The target is an acyl-CoA thioester hydrolase from Actinomycetota.

Target sequence: MAEFVHTLRVRYAECDMQGHAFNAQYFTWLDIAHTELWRATVGPYQELVAAGFEIVVAEASARFRSPARFDDEIDIAVAVEALSRSSMTTGHTIRRGGDLLAECSLRHVCVDARELRKTPWPDAVRSAFEPLLAAG

Starting minibinder: SEYTIRVVLFFPLVTDSPEAYDKNGKIIQKAIIIIEKDGKTTTITIIQPATKEKVNVIEIIKKVFKQ

Computed backbone of the complex, before any changes:
């Protein structure tokens, strides 16, 4: 089974004058890749919101090893590393070809949409992601 | 690696940590941003009253590191 990978090309507006991508852009890329994993696994986020739930990103990290540069084609691999009653941790790697550029992590927490209070994942969501946790 | 950014949000509606409360027991929203570069650690702490608006760590990072 191939891991989930989202590919994008680094755009000029995402880079400084040296052609290196701004650090904040990496986190935007993580969010993009996660949204695509979600779409592929459960469906559009809007359906979760319509059901009365939202997701809060409670933690994010990135270890930068080598810079992404203008016009690079980067692959963002996403793995579900932990799934709890109300949260999910995804690990991300960003690569240019075989070169590891960054190692990142996100933690998402399910909340009810009105009170933004931590709540268990809907059964459909947990069931969709649970098989990915042990896919390794 | 010499360079790491880590952001942790302490928000009582999504965490049970005592750090989601001020010294008077009031609910707060706290984001801790830890930057490690060249052997030096910089910590930025953002504290504000808790809100019913959605909180997103990625948006916090974007604001702190806006160019």
């Amino acid at each position: 089974m191939a891991e989930f990978v989202h590919t994008l090309r680094v755009r000029y507006a995402e880079c400084d004058m040296q052609g290196h991508a701004f650090n904040a852009q990496y986190f935007t890329w993580l969010d993009i890749a996660h949204t695509e994993l979600w779409r592929a696994t459960v469906g559009p986020y809007q359906e979760l919101v319509a059901a009365g739930f939202e997701i809060v990103v409670a933690e994010a990290s990135a270890r930068f090893r080598s810079p992404a540069r203008f016009d690079d084609e980067i692959d963002i691999a996403v793995a579900v590393e932990a799934l709890s009653r109300s949260s999910m941790t995804t690990g991300h790697t960003i690569r240019r070809g075989g070169d590891l550029l960054a190692e990142c992590s996100l933690r998402h927490v399910c909340v009810d949409a009105r009170e933004l209070r931590k709540t268990p994942w809907p059964d459909a969501v947990r069931s969709a992601f649970e098989p990915l946790l042990a896919a390794g | 690696s010499e360079y790491t950014i880590r952001v942790v949000l302490f928000f009582p509606l999504v965490t049970d940590s005592p750090e989601a409360y001020d010294k008077n027991g009031k609910i707060i929203q706290k984001a801790i941003i830890i930057i490690e570069k060249d052997g030096k650690t910089t910590t930025i702490t953002i504290i504000q009253p808790a809100t019913k608006e959605k909180v997103n760590v990625i948006e916090i990072i974007k604001k702190v590191f806006k160019q």

All structures and changes in binding described here are computed by a model, and none is measured.

## Mutant 1

Q: The starting binder is our template, the design to beat. What happens with K54F/I58Y?

A: The prediction is about level. In a binder loop, F54 trades lysine's hydrogen bond to the target's I55 backbone for packing against V56, V111 and L116. On the helix, Y58 meets target F27 and D31 as isoleucine does. Losses elsewhere, including binder K52's salt bridge to target E115, may offset the added hydrophobic contact.

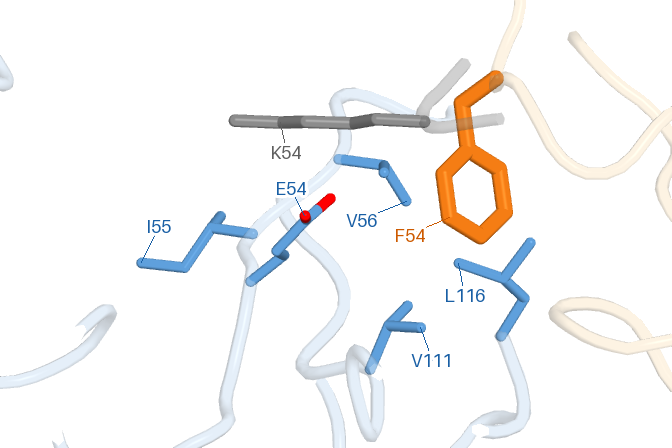
K54F beside target I55, V56, V111 and L116, with the old side chain gray, the new one orange and target residues blue. Dashes in these pictures mark polar contacts in a single prediction; only those that persist from model to model count as bonds in the text.

## Mutant 2

Q: How does S1H/R6Y, at the binder's tip and first strand, compare?

A: It roughly ties with the template. Position 1 only grazes target F64 either way. Y6 keeps arginine's contact with target S61 and replaces the salt bridge to E59 with a hydrogen bond, so a neutral polar partner may suffice.

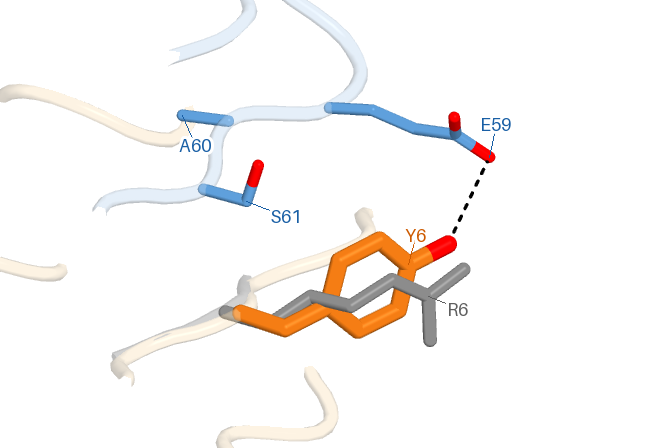
R6Y with target E59, A60 and S61.

## Mutant 3

Q: What about K54Y/Q67V, both in loops?

A: The prediction hardly moves. Y54 loses the hydrogen bond to target I55 and finds no lasting replacement, while V67 rests against target F22 as glutamine does. That hydrogen bond appears dispensable.

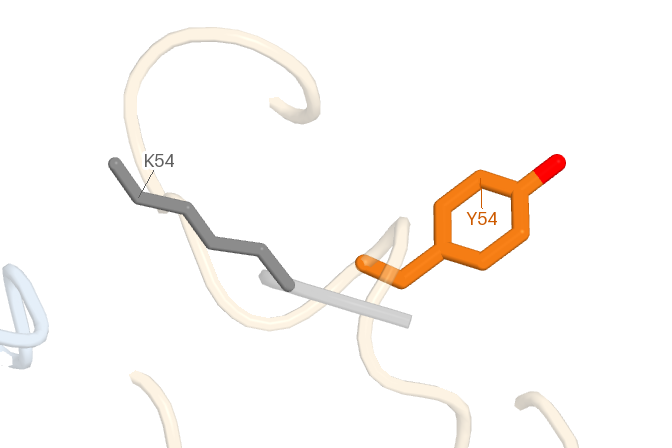
K54Y, with the old binder laid onto the new pose and no target residue near enough to draw.

## Mutant 4

Q: Where does V57I/K62D, on the binder's helix, land?

A: About even. Binder I57 still touches target V57, but loses their backbone hydrogen bond and shifts its other contact from A58 to A60. D62 gives up lysine's hydrogen bond to target T28. Neither bond seems essential.

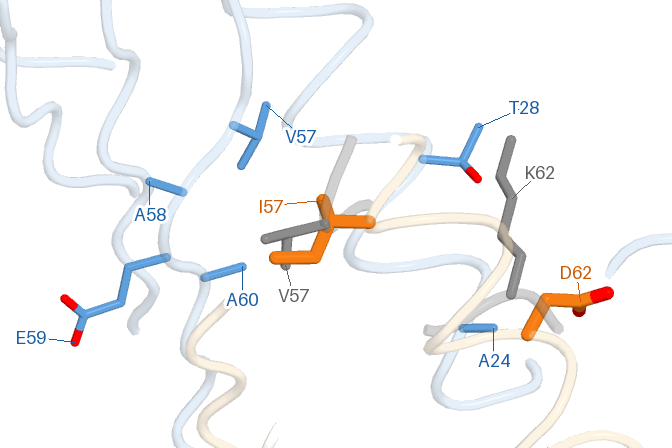
V57I/K62D with target A24, T28, V57, A58 and A60.

## Mutant 5

Q: What does T43I/I61L do?

A: It makes little predicted difference. Position 43, on the third strand, has no stable contact with the target in either form. On the helix, L61 lies against target F27 as isoleucine does, consistent with their similar size and hydrophobicity.

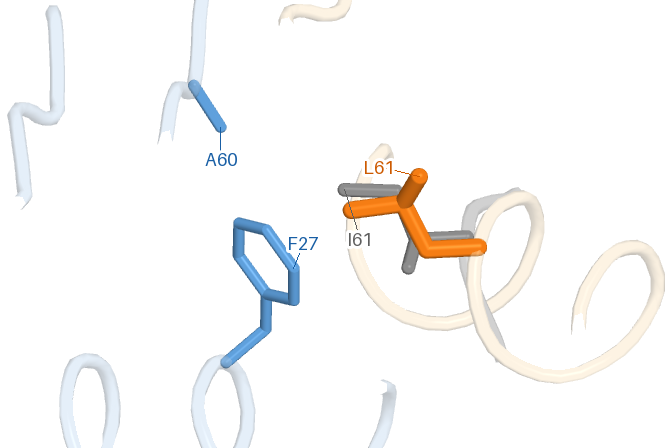
I61L near target F27 and A60.

## Mutant 6

Q: And K54Q/F65M?

A: This pair finishes alongside the template. Q54 exchanges the hydrogen bond to target I55 for contact with V56. On the helix, flexible M65 settles against target N23 and A24, where phenylalanine only brushes A24. Binder K52 loses its salt bridge to target E115, possibly cancelling any gain.

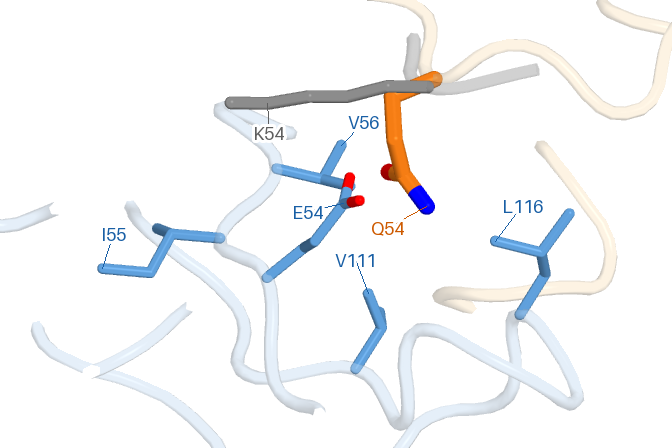
K54Q with target E54, I55 and V56.

## Mutant 7

Q: How does V14L/I61K fare?

A: It comes out behind in the prediction. In the template, loop residue V14 nestles against target V56 and V109, and I61 against target F27. The mutant cannot be placed reliably, so its contacts are unknown. Extra bulk at 14 or a charge beside the aromatic ring could be responsible.

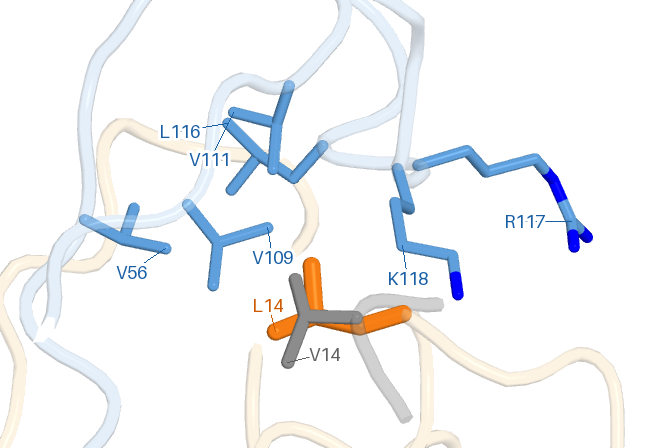
V14L with target V56, V109 and V111.

## Mutant 8

Q: What follows from V7K/L13I?

A: The mutant falls far behind, with no trustworthy predicted pose. The template's V7 pairs its backbone with target A60, while L13 lies against target L116 and R117 and bonds through its backbone to K118. A charge on the strand or a beta-branched residue in the loop might disturb these pairings, but we cannot separate the two.

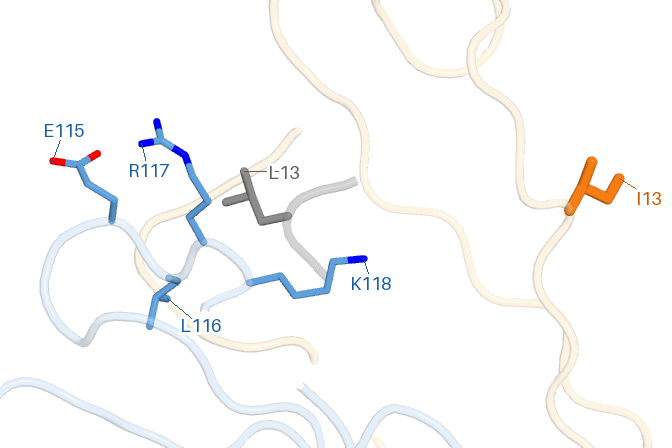
L13I near target L116, R117 and K118, with the mutant laid onto the template's pose.

## Mutant 9

Q: Suppose we make V14D/I61K?

A: It trails by a wide margin, and its placement is uncertain. Mutant 7 shares I61K and loses less, so in this background aspartate at 14 is tolerated less well than leucine. Burying a carboxylate against the target's nonpolar V56 and V109 would plausibly be costly.

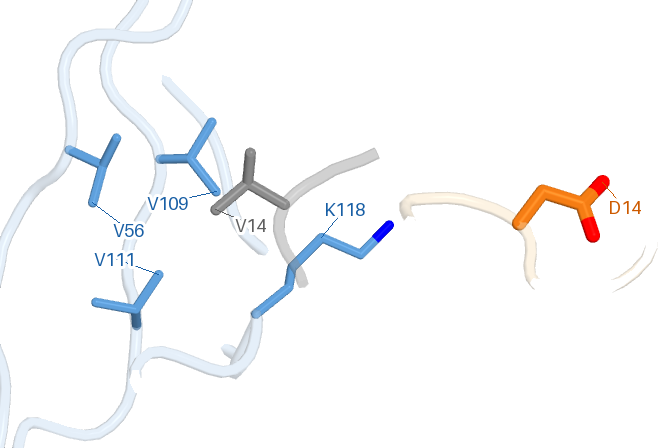
V14D near target V56 and V109, with the mutant laid onto the template's pose.

## Mutant 10

Q: What do you expect from I61L/Q67N?

A: The result is essentially unchanged. L61 again preserves contact with target F27. The shorter N67 lets go of target F22, suggesting that this terminal contact contributes little.

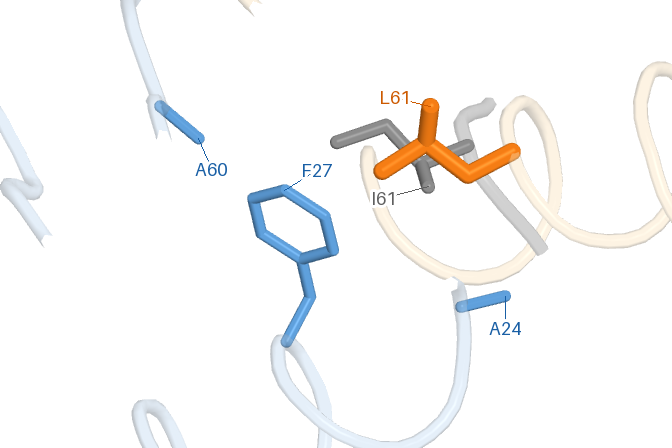
I61L with target A24, F27 and A60.

## Mutant 11

Q: How about V7I/N56D?

A: It comes out neither ahead nor behind. I7 retains the backbone hydrogen bond to target A60, and like valine it is beta-branched and suits a strand. Loop position 56 gives up only a glancing contact with target V57.

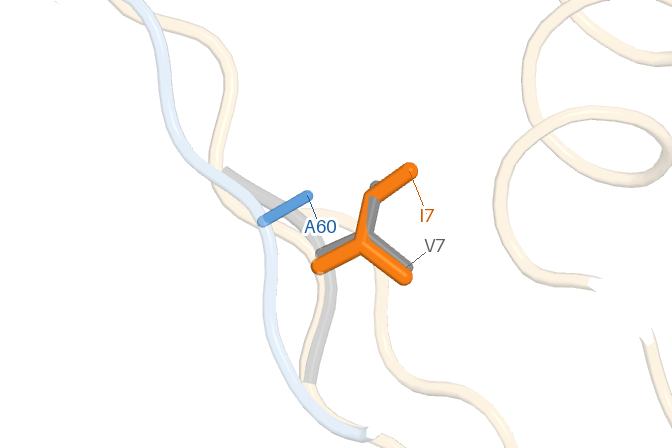
V7I beside target A60.

## Mutant 12

Q: Where does S1A/L9R stand?

A: Behind the template. Position 1 still just skims target F64. On the strand, R9 keeps the backbone bond to target A58 but loses leucine's packing there, and binder L13 loses its backbone bond to target K118. A long, charged side chain may fit poorly at 9, though that edit is not tested alone.

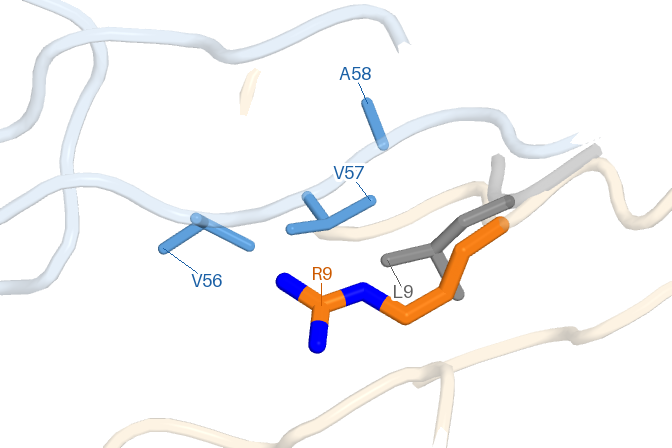
L9R with target V56, V57 and A58.

## Mutant 13

Q: What is the effect of R6I/I58M?

A: The prediction puts it behind. I6 still touches target S61 but cannot offer E59 a polar partner, as arginine and tyrosine do. M58 leaves target F27 and D31 for T28. Either loss could explain the drop.

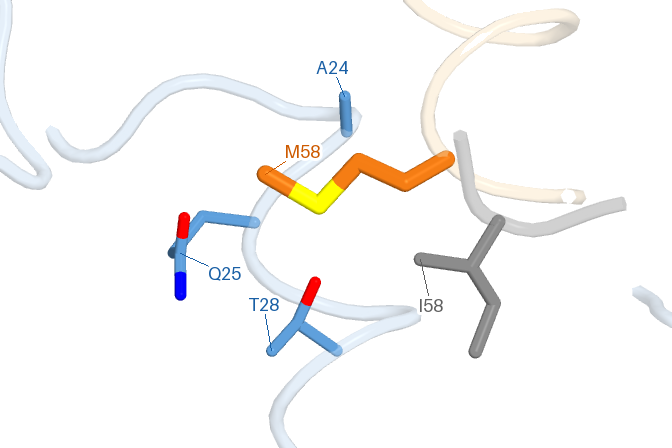
I58M near target A24, Q25 and T28, with the old binder laid onto the new pose.

## Mutant 14

Q: What happens with F11Y/I61L?

A: It comes out ahead in the prediction, and both edits enter the template. Where loop residue F11 only grazes target L116, Y11 lies against target V56 and hydrogen-bonds to the backbone of target V57. L61 touches target A24 as well as F27. Since the earlier pairs containing I61L are neutral, tyrosine's added hydroxyl is a plausible contributor, but no mutant isolates it.

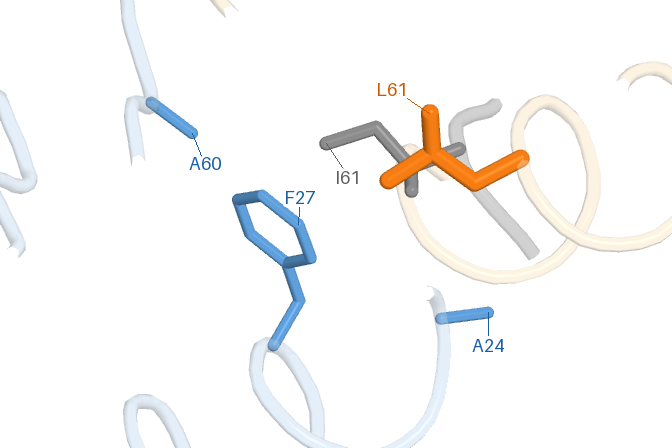
I61L beside target A24, F27 and A60.

## Mutant 15

Q: On this new template, how does L9I/V57D do?

A: It loses ground. I9 keeps its backbone bond but no longer packs against target V57 and A58, echoing R9. Binder D57 stays against target V57 and adds a hydrogen bond to its backbone, while binder I5 loses target N23 and F27. Poorer packing along the strand may outweigh the new bond.

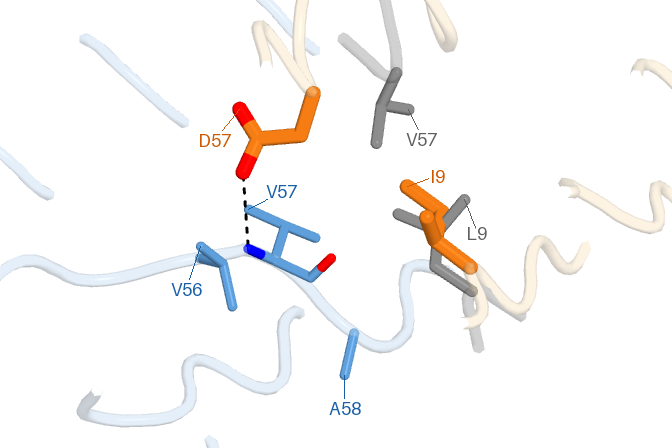
L9I/V57D with target V56, V57 and A58.

## Mutant 16

Q: What of I58W/L61R, about a helical turn apart?

A: This mutant lands far behind. The template's I58 and L61 together cover target A24, F27 and T28. Bulky W58 merely brushes target D31, and charged R61 keeps F27 but loses A24. This patch seems to prefer more compact, uncharged side chains, although the blame cannot be divided.

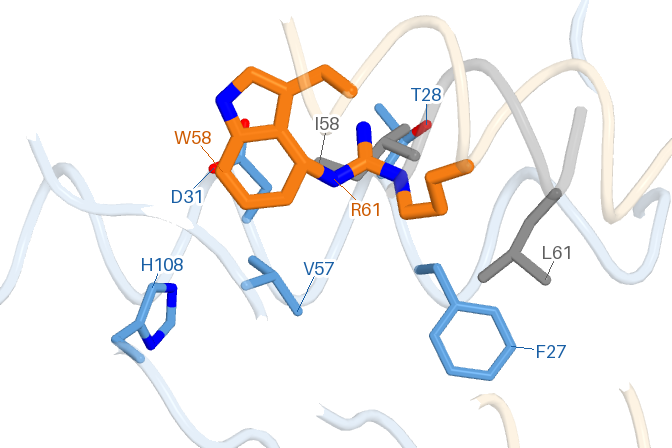
I58W/L61R near target F27, T28 and D31, with the old binder laid onto the new pose.

## Mutant 17

Q: How do the neighboring edits V7F/V8R compare?

A: They come out behind. F7 adds packing against target A60, and R8 forms a salt bridge with target E59. However, binder R6 loses its own bridge to E59, and binder I5 and L9 each shed some packing. The arginines may compete, or the ring may crowd the strand.

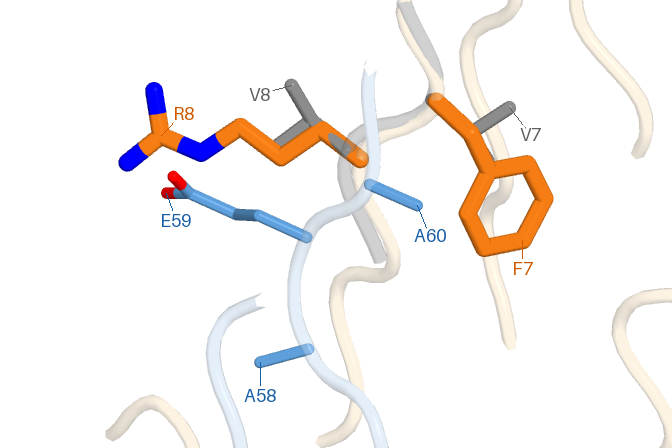
V7F/V8R with target A58, E59 and A60.

## Mutant 18

Q: What does D16E/I27P, a pair of loop edits, do?

A: It comes out far ahead in the prediction and becomes the template. Neither position holds a stable contact with the target before or after, so the contacts do not explain the gain. Proline might stiffen its loop in a useful shape, but neither edit is tested alone.

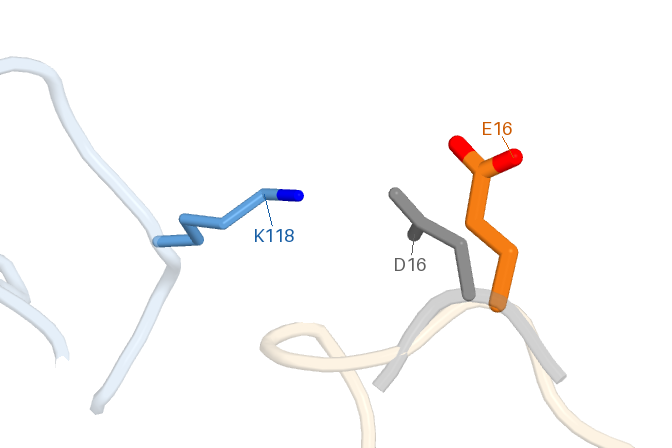
D16E near target K118.

## What the target wants

The best design carries F11Y/D16E/I27P/I61L. It finishes far ahead of the start, with a confidently predicted interface.

Final sequence: SEYTIRVVLFYPLVTESPEAYDKNGKPIQKAIIIIEKDGKTTTITIIQPATKEKVNVIEILKKVFKQ

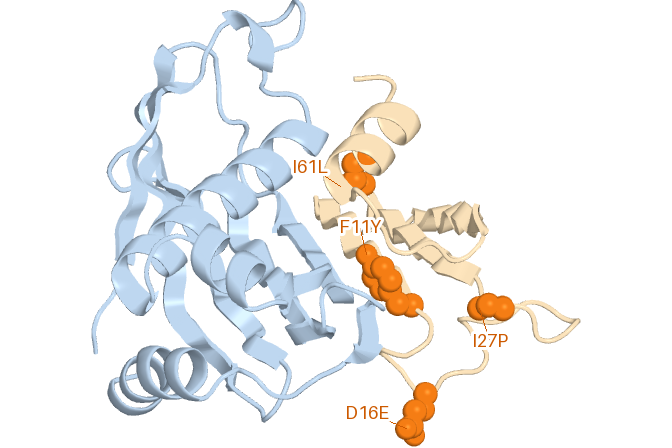
The final complex, with the target pale blue, the binder pale orange and side chains that differ from the start as orange spheres.

The predictions favor a binder strand that extends the target's sheet, with Y3, I5, V7 and L9 pairing their backbones with target F64, A62, A60 and A58. They suggest valine or isoleucine at 7, leucine at 9, and a side chain at 6 that can donate a hydrogen bond to target E59.

In the following loop, the favored design puts Y11 against target V56 and L116, L13 along target E115 to K118, and small, nonpolar V14 against target V109. On the helix, I58 and L61 give target F27 a hydrophobic cover. E16 and P27 are favored as a pair, despite making no lasting contact.

Since the edits come in pairs, the warnings are inferences. The predictions lean against charge at binder positions 7, 9, 14 and 61, and against changes that strip packing from 9 or pull 58 away from target F27. The substitutions tried at 54, 62, 65 and 67 appear tolerated, and an added contact offers no assurance of better predicted binding when others are lost.